Substitutions in an antibody Fv against 4-oxalocrotonate tautomerase

Our target is a bacterial 4-oxalocrotonate tautomerase, with this sequence: MPTYTVRTSTGRLGPDARASLAHAITSAHTVATGAPGFFAQVVFEEVDTDRHFVGGTPIADELVFVHGQIRAGRTPEQKVALLDALSGVVREVLGVPRRTVWVYLVDLPPADMIEYGYVLPAAGEEAEWLASLDDDTRSYLAPD

Our starting design is an antibody Fv, numbered sequentially along each chain: VH: QITLKESGPTLVKPTQTLTLTCTFSGFSIDLSIHSYSWIRQPPGKALEWLASIFLDDKKYYNPSLKSRLTVTKDTSKNQVVLTMTNMDPVDTATYYCARSHQGRFEYWGQGTLVTVSS VL: DIQMTQSPSSLSTSVGDRVTITCRASQDILDELAWYQQKPGKAPKLLIYDNDKLFSGVASRFSGSGSGTDFTFTISSLQPEDVATYFCQQTFNALPTFGQGTKLEIK

In silico complex, binder last:
């Protein structure tokens, strides 16, 4: 149910690095929030380095930006833990300096979110929500 | 409560291979936002990092010892294993396992002294 | 690899005194430095990470400062239980390296 958009420089990540990072981000979300990992979406974007500026000048180091759109209802302590976990897994998977990893979290009311054709449940109502879905959608979300 | 415990031989002869096991309790190493490391300390001397194993089974080794080291993890047993070949008396040290996050070693085992002597 | 050099190698002071230990990196490591305490016969214990952040459960008399290549560890008022060896460590890259340690004793 969260969506994490990961922006990097064009060509920065190969397929194996993207797969590893998507897994690591999903794990970080699960550990920090307790939510099942199969709900997490991770999407990668690329930007050419000559189109990326900080402080009005071209970036000196390539940056990795993780933009997390999460369901509202997490405590401030949970969000601090999630920020720390996300930044940590990016650094460990990619071997990059701390200063090159940016992480933003945005709270969204679940009532303002649609995934797979359904308005999302509040935190803690995932099991009831999953049980209320049609059979095809339920099988698609939880194939095993 | 998170605990780490090193196990293995305390006496090894020169040229033999050392195998040490770190057993973790209070959490699963399968939940893997952390990395797991081996560090040694010769008596009265500085700490020396040996190896780390990361989330996607990515491994790092101390460059000066790289040819002698292998680190693996066994998530079914909740263990991390270090193998170090061709032991020498200069390798006599206390060997620690540790759990790390963002490069810092947050939790340590009690350590095991390994003596290399004929 | 990044070399970490500590000073002094040993130090003897009185209970209640302010203690200062320095650590120098062979290159700019920003604020990516950790400090450890190791009591005799025990494993190291993390005190400070990211130069100036206390790890959970660590007493506030311990502090860190500095940046770049030069870092300082301080005990504001030495307690008897602080007898230990103290180590710095860079967390800047995936190849961690430690200072050689500073042995702290009470007069």
């Amino acid at each position: 149910m969260p969506t994490y958009t990961v922006r990097t420089s064009t060509g920065r990540l190969g397929p194996d690095a993207r797969a590893s990072l998507a897994h690591a981000i999903t794990s970080a979300h699960t550990v920090a929030t307790g939510a099942p990992g199969f709900f997490a979406q991770v999407v990668f974007e690329e930007v050419d380095t000559d189109r990326h500026f900080v402080g009005g000048t071209p970036i000196a180091d390539e940056l990795v930006f993780v933009h997390g759109q999460i369901r509202a209802g997490r405590t401030p302590e949970q969000k601090v833990a999630l920020l720390d976990a996300l930044s940590g897994v990016v650094r460990e998977v990619l071997g990059v300096p701390r200063r090159t990893v940016w992480v933003y979290l945005v709270d969204l009311p679940p009532a303002d979110m649609i995934e797979y054709g359904y308005v999302l449940p509040a935190a803690g109502e995932e099991a009831e929500w999953l049980a209320s879905l049609d059979d095809d959608t339920r099988s698609y979300l939880a194939p095993d | 409560q998170i605990t780490l415990k090193e196990s293995g031989p305390t006496l090894v002869k020169p040229t033999q291979t050392l195998t040490l096991t770190c057993t973790f309790s209070g959490f699963s190493i399968d939940l893997s936002i952390h990395s797991y490391s081996w560090i040694r300390q010769p008596p009265g001397k500085a700490l020396e990092w040996l190896a780390s194993i990361f989330l996607d089974d990515k491994k790092y080794y101390n460059p000066s010892l790289k040819s002698r080291l292998t680190v693996t993890k066994d998530t079914s047993k909740n263990q991390v294993v270090l193998t170090m070949t061709n032991m020498d008396p200069v390798d006599t040290a206390t060997y620690y396992c540790a759990r790390s996050h963002q490069g810092r070693f947050e939790y340590w085992g009690q350590g095991t002294l390994v003596t290399v002597s004929s | 690899d990044i070399q970490m050099t500590q000073s002094p190698s040993s130090l003897s002071t009185s209970v209640g005194d302010r203690v200062t230990i320095t650590c120098r990196a062979s290159q700019d490591i920003l604020d990516e430095l950790a400090w450890y305490q190791q009591k005799p016969g025990k494993a190291p214990k993390l005190l400070i990470y990211d130069n100036d952040k206390l790890f959970s459960g660590v007493a506030s008399r311990f502090s860190g400062s500095g940046s770049g290549t030069d870092f300082t560890f301080t005990i504001s008022s030495l307690q008897p239980e602080d007898v230990a060896t103290y180590f710095c460590q860079q967390t800047f890259n995936a190849l961690p390296t430690f200072g050689q340690g500073t042995k702290l004793e009470i007069k």

The site is mostly helical and spans two stretches of the target, Ser20 to Val31 and Asp84 to Arg99, with a short loop at Gly95 to Pro97. The heavy chain reaches across both stretches, while the light chain faces target Arg91, Pro97, Arg98 and Arg99. All structures and binding effects here come from computation, not measurement. Each candidate is built on, and compared with, the best design so far, which we call the working design.

We begin with heavy-chain Ile33→Val in CDR-H1, where the isoleucine rests against target Ser27, Ala28, Val31 and Val89. The substitution is predicted to impair binding, so isoleucine stays. No reliable pose emerges for this candidate, and we can only suggest that valine is too short to span that surface.

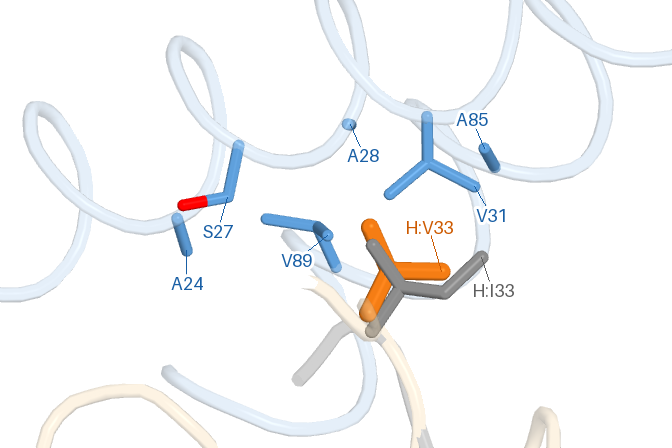
Heavy-chain Ile33→Val is shown near target Ser27, Ala28, Val31 and Val89, with the old side chain gray, the new one orange and target residues blue. Each close-up shows one of several predicted models, with close polar atoms joined by dashes; the text follows the consensus of the predictions, so the two can differ.

Next is heavy-chain Asp56→Val in CDR-H2. The aspartate lies against target Ser20 and hydrogen-bonds to it. Predicted affinity increases greatly, and this becomes the working design. Valine makes no consistent contact with the target, although heavy-chain Phe54 now reaches target Ala24. The benefit may therefore come from removing the carboxylate, since partly shielding a charge from water can cost more than one hydrogen bond repays.

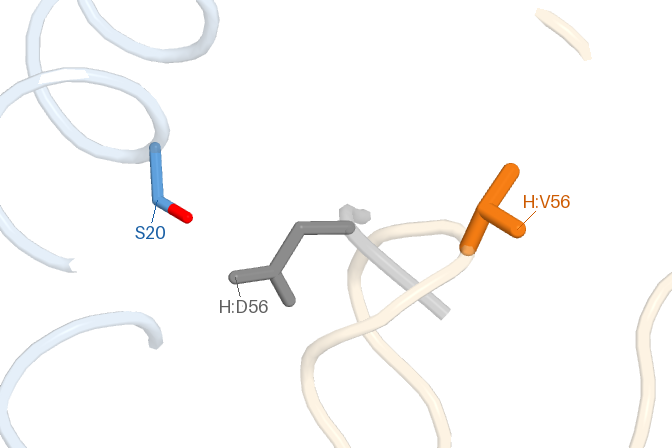
Heavy-chain Asp56→Val is shown beside target Ser20.

In the same loop, heavy-chain Lys58→Val replaces a lysine that leans on target Val93 and hydrogen-bonds to its backbone. Predicted affinity is essentially unchanged, and we keep lysine. Valine loses the hydrogen bond but still touches Val93, which suggests that the bond adds little.

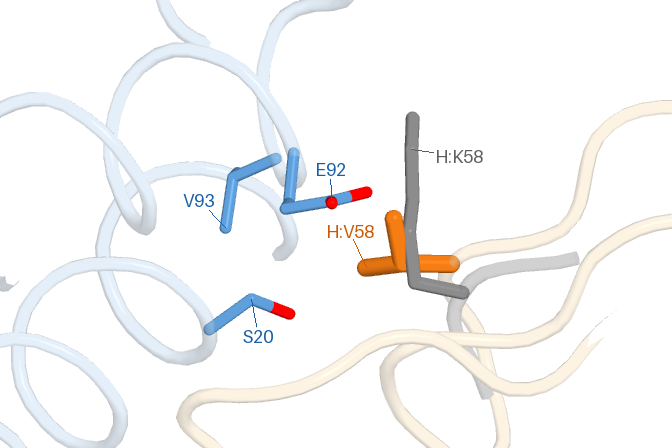
Heavy-chain Lys58→Val appears with target Ser20, Glu92 and Val93.

Heavy-chain Ser100→Ile takes us to CDR-H3, where the serine only grazes target Glu92. This substitution is predicted to destabilize the complex severely, and we set it aside. Isoleucine makes no more of that contact than serine does, but its surroundings shift. Heavy-chain Phe54 loses target Ala24, Val89 and Val93, while heavy-chain Ser35 gains a hydrogen bond to target Glu92 and heavy-chain Val56 meets target Ser20. The bulky, branched side chain probably disturbs how the neighboring loops sit on the target.

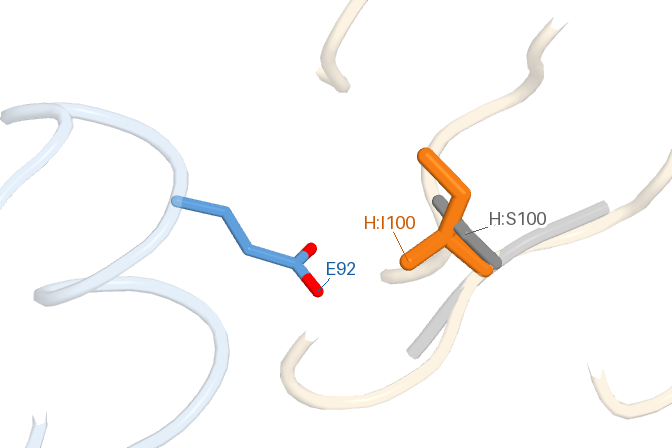
Heavy-chain Ser100→Ile is shown with target Glu92.

One position along comes heavy-chain His101→Trp. The histidine touches target Asp84 and forms a hydrogen bond with it. Tryptophan is predicted to improve binding, and it joins heavy-chain Val56 in the working design. It preserves the bond to Asp84 and also spreads over target Ala85, Gly88 and Val89. The indole offers both an NH donor and a broad face, well suited to a helix surface left open by alanine and glycine. That apparently outweighs the hydrogen bonds that heavy-chain Gln102 loses to target Ser87 and the Asp84 backbone.

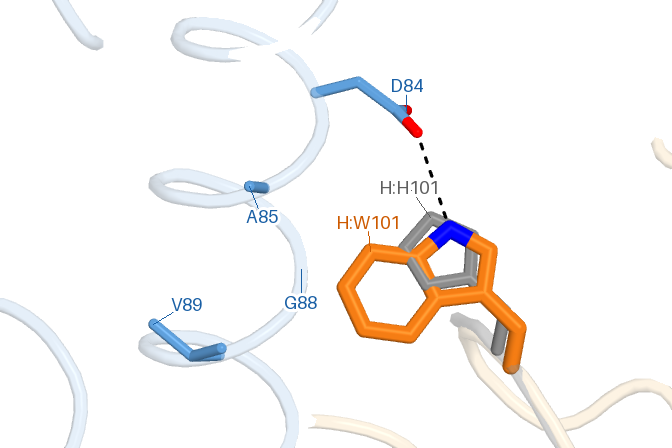
Heavy-chain His101→Trp is drawn with target Asp84, Ala85, Gly88 and Val89.

Back in CDR-H2, heavy-chain Leu55→Trp changes a residue that sits against target His23 and Ala24. Predicted affinity decreases, so leucine remains. Tryptophan keeps Ala24 and reaches target Val89, but gives up His23. The larger ring seems to trade one contact for another and fit less well overall.

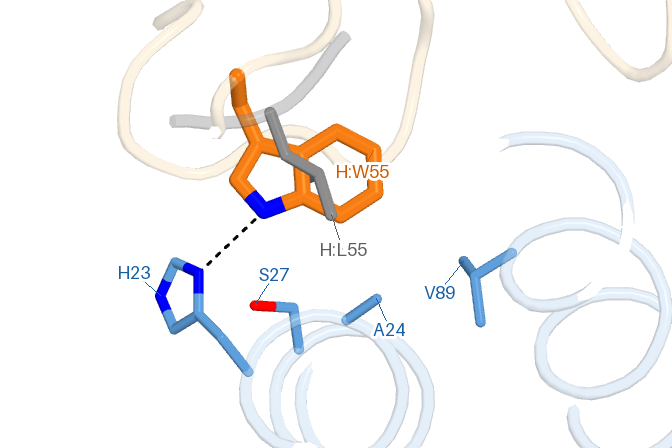
Heavy-chain Leu55→Trp appears with target His23, Ala24, Ser27 and Val89.

Now consider heavy-chain Gln102→Arg in CDR-H3. The glutamine lies over target Gly88 and hydrogen-bonds to both target Asp84 and Arg91. The substitution is predicted to diminish binding and is not carried forward. Arginine forms a salt bridge with Asp84 and a hydrogen bond to target Ser87, and the backbone of light-chain Asn93 gains a bond to Arg91. However, the new positive charge sits near target Arg98, and light-chain Glu32 loses its salt bridge to Arg91. Those costs likely exceed the gains.

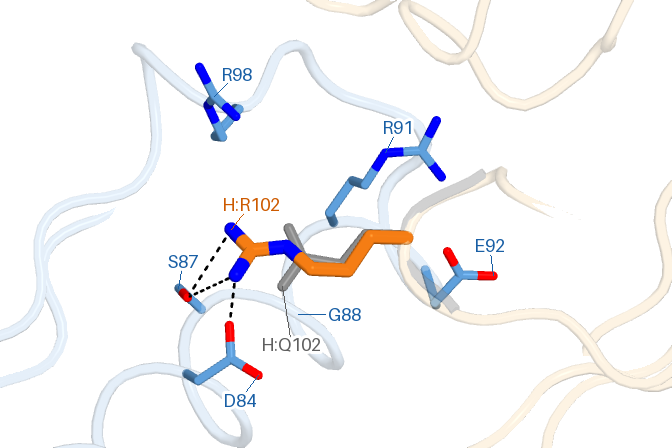
Heavy-chain Gln102→Arg is shown among target Asp84, Ser87, Gly88, Arg91 and Arg98.

With heavy-chain Val56→Tyr we revisit a CDR-H2 position whose valine, in the current working design, touches target His23. Predicted affinity holds about steady, and valine stays. Tyrosine touches His23 too, while heavy-chain Leu55 loses that contact. Two very different uncharged residues thus fare alike, consistent with the idea that removing aspartate is what matters here.

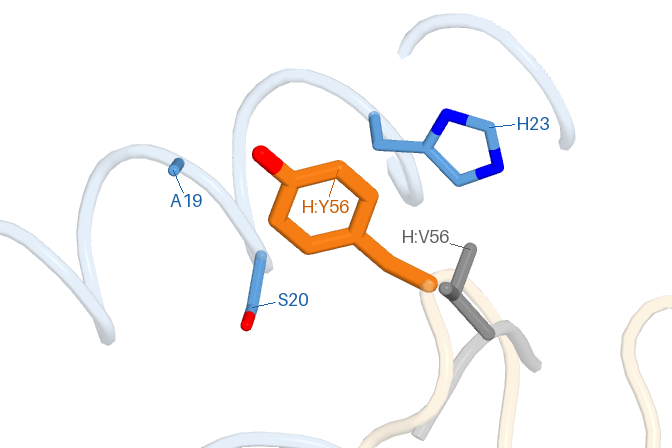
Heavy-chain Val56→Tyr is drawn beside target Ala19, Ser20 and His23.

Light-chain Glu32→Arg reverses a charge in CDR-L1. The glutamate forms a salt bridge with target Arg91, lies against target Arg98 and hydrogen-bonds to the Arg98 backbone. Predicted affinity decreases sharply, and we retain glutamate. This candidate cannot be placed on the target with confidence, so its contacts are unknown. Repulsion is a plausible cause, because the substitution would put a positive charge beside two arginines.

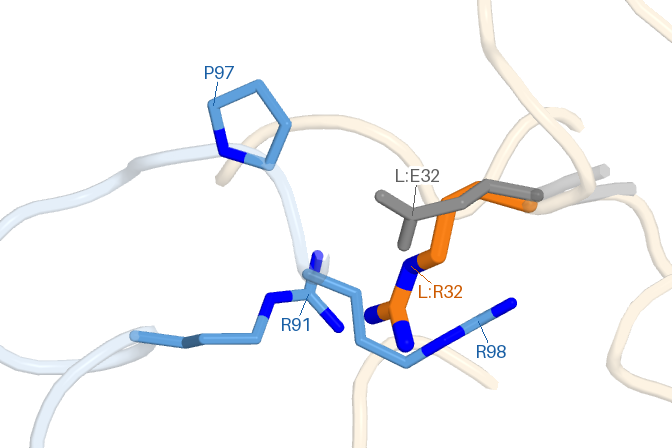
Light-chain Glu32→Arg is overlaid on the working design's pose, with target Arg91, Pro97 and Arg98.

The next candidate carries heavy-chain Ile33→Gln. At this stage the CDR-H1 isoleucine contacts target Ser27, Val31, Ala85 and Val89. The substitution is predicted to leave binding much as it is, so the working design stands. Glutamine hydrogen-bonds to Ser27 and rests against it and target Ala28. Meanwhile heavy-chain Trp101 gains contact with target Glu92, and heavy-chain Leu55 loses target Ala24. A polar bond may offset lost hydrophobic contact, and the comparison with valine suggests that reach matters here.

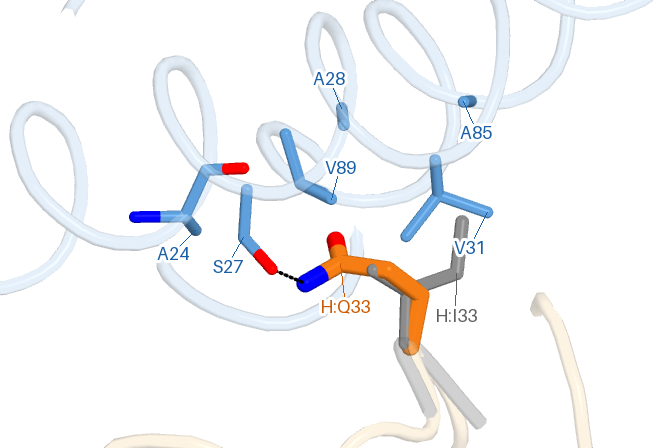
Heavy-chain Ile33→Gln appears with target Ser27, Ala28, Val31, Ala85 and Val89.

Heavy-chain Gln102→Glu puts an acid in place of the amide that links target Asp84 and Arg91 over Gly88. This is predicted to impair binding, and glutamine stays. Glutamate still covers Gly88 and forms a salt bridge with Arg91, but brings its negative charge close to Asp84. The backbone of light-chain Phe92 gains a bond to Arg91, while heavy-chain Tyr60 and light-chain Glu32 each lose one to the target backbone, and heavy-chain Leu55 leaves target His23. Either charge at this position meets a like charge on the target, which probably explains the preference for a neutral amide.

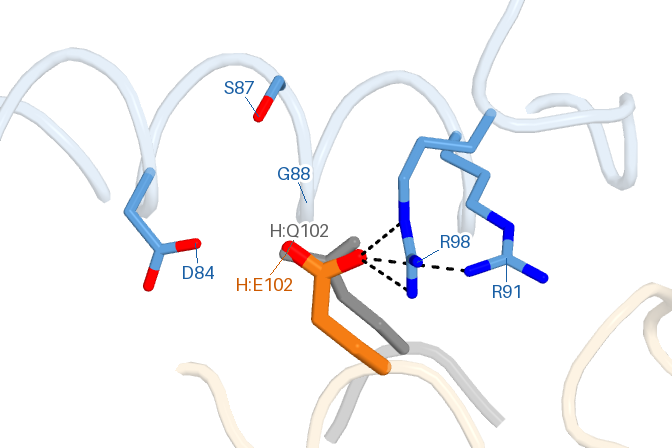
Heavy-chain Gln102→Glu is shown with target Asp84, Gly88 and Arg91.

Light-chain Glu32→Tyr introduces an aromatic ring where the glutamate engages target Arg91 and Arg98. The substitution is predicted to destabilize the complex greatly, so we leave it behind. Tyrosine lies against Arg98 but makes neither the salt bridge nor the backbone hydrogen bond. Light-chain Asp31 also loses its salt bridge to Arg98, and heavy-chain Tyr60 its bond to the target Val93 backbone. Since neutral and positive replacements both fare badly, the carboxylate itself appears important.

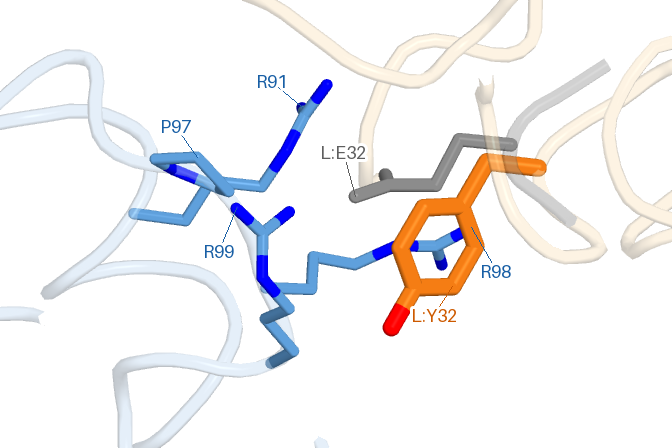
Light-chain Glu32→Tyr is drawn with target Arg91, Pro97, Arg98 and Arg99.

In CDR-L2, light-chain Asp50→His replaces another salt-bridge partner of target Arg98. Predicted affinity hardly moves, and we keep aspartate. Histidine rests against Arg98, and heavy-chain Gln102 gains packing against target Arg91. These contacts may compensate, or this bridge may be dispensable with other light-chain acids nearby.

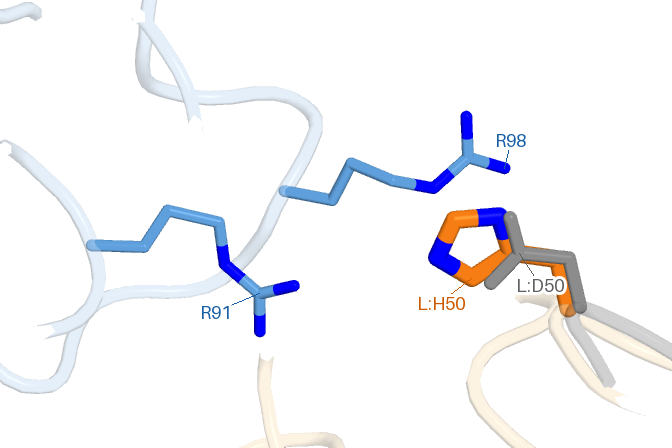
Light-chain Asp50→His appears beside target Arg91 and Arg98.

Heavy-chain Tyr60→His alters a CDR-H2 residue that hydrogen-bonds to the backbone of target Glu92 and Val93. No appreciable change in binding is predicted, and tyrosine remains. Histidine keeps the bond to Glu92, which heavy-chain Trp101 now touches as well. A smaller polar ring seems sufficient here.

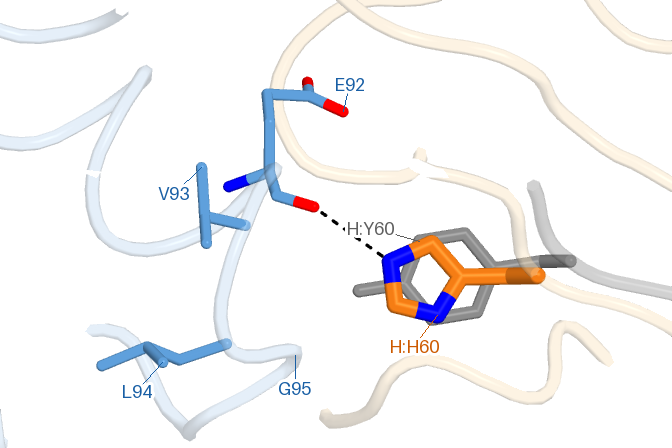
Heavy-chain Tyr60→His is shown with target Glu92, Val93, Leu94 and Gly95.

Heavy-chain Lys58→Val now returns, this time with heavy-chain Trp101 present. The lysine again touches target Val93 and bonds to its backbone. Predicted affinity once more stays about level, and the working design is unchanged. Valine maintains contact with Val93, while heavy-chain Leu55 loses target His23. In both backgrounds, lysine's charge and hydrogen bond appear to contribute little.

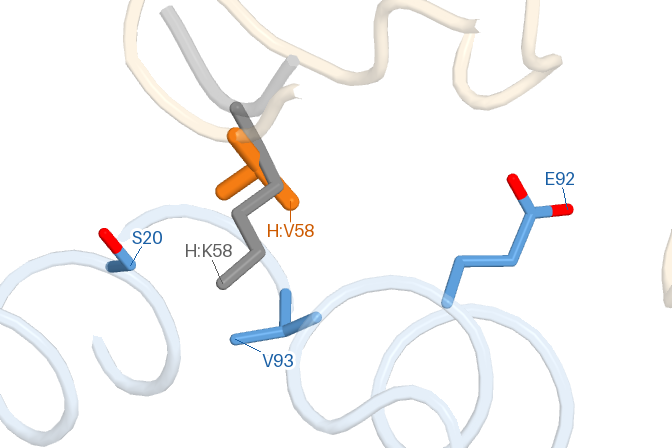
Heavy-chain Lys58→Val is drawn near target Ser20, Glu92 and Val93.

Also in CDR-H2, heavy-chain Phe54→Arg replaces a ring that lies across target Val89, Glu92 and Val93. Arginine is predicted to diminish binding, so phenylalanine stays. The new residue forms a salt bridge with Glu92 but no longer covers the two valines. Heavy-chain Tyr60 loses both bonds to the target backbone, heavy-chain Leu55 shifts from target His23 to Val89, and heavy-chain Trp101 meets Glu92. The ion pair probably cannot repay the lost hydrophobic packing and the disturbance around it.

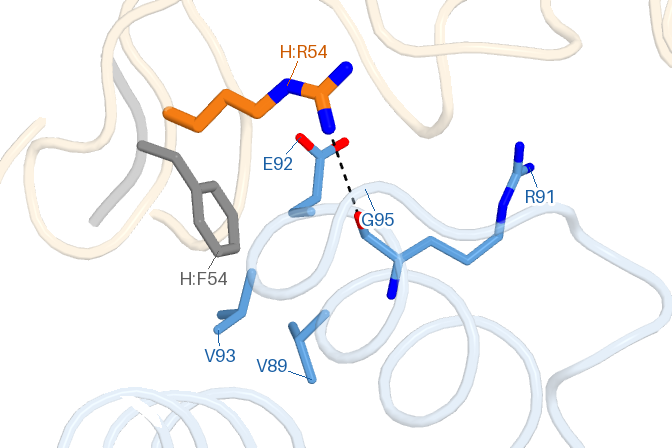
Heavy-chain Phe54→Arg appears with target Val89, Glu92 and Val93.

Light-chain Leu30→Asp changes a CDR-L1 residue that leans on target Arg99. This substitution is predicted to boost binding, and it enters the working design. Aspartate keeps the contact with Arg99 and adds a salt bridge to it. The likely advantage is that it supplies a complementary charge without giving up its packing partner.

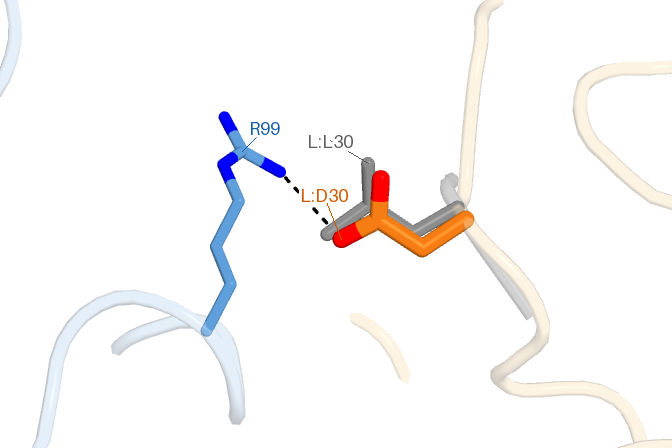
Light-chain Leu30→Asp is shown beside target Arg99.

The best design of the series combines heavy-chain Asp56→Val/His101→Trp with light-chain Leu30→Asp, and its predicted binding is far better than that of the start. Its sequence is: VH: QITLKESGPTLVKPTQTLTLTCTFSGFSIDLSIHSYSWIRQPPGKALEWLASIFLVDKKYYNPSLKSRLTVTKDTSKNQVVLTMTNMDPVDTATYYCARSWQGRFEYWGQGTLVTVSS VL: DIQMTQSPSSLSTSVGDRVTITCRASQDIDDELAWYQQKPGKAPKLLIYDNDKLFSGVASRFSGSGSGTDFTFTISSLQPEDVATYFCQQTFNALPTFGQGTKLEIK

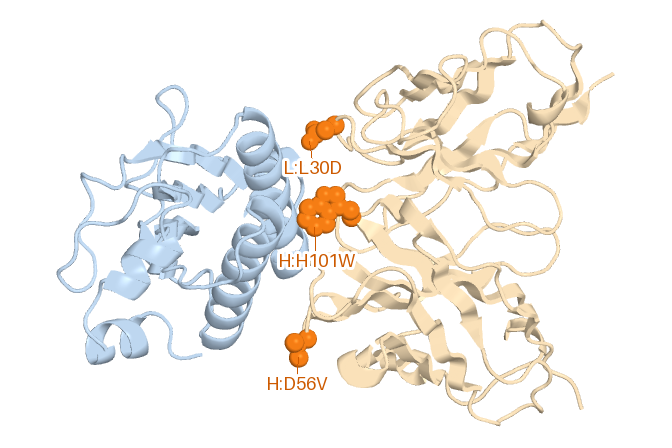
The whole final complex is shown with the target pale blue, the binder pale orange and the side chains that differ from the start as orange spheres.

So what does this target want from a binder? Over its helices, the predictions favor well-fitted hydrophobic side chains. Heavy-chain Trp101 covers target Ala85, Gly88 and Val89 while bonding to Asp84, heavy-chain Phe54 covers target Val89 and Val93, and heavy-chain Leu55 meets target His23 and Ala24. Heavy-chain position 33 does best with the reach of isoleucine or glutamine, and position 56 with an uncharged residue.

Opposite the target's arginines, the predictions favor acids, with light-chain Glu32 at Arg91 and Arg98 and light-chain Asp30 at Arg99. Between target Asp84 and Arg91, they favor the neutral amide of heavy-chain Gln102. Heavy-chain positions 58 and 60 and light-chain position 50 tolerate the replacements tried.

The predictions argue most strongly against bulk at heavy-chain position 100, aspartate at heavy-chain position 56 and loss of the acid at light-chain position 32. In the heavy chain they also disfavor either charge at position 102, valine at 33, tryptophan at 55, and trading the aromatic ring at 54 for a salt bridge.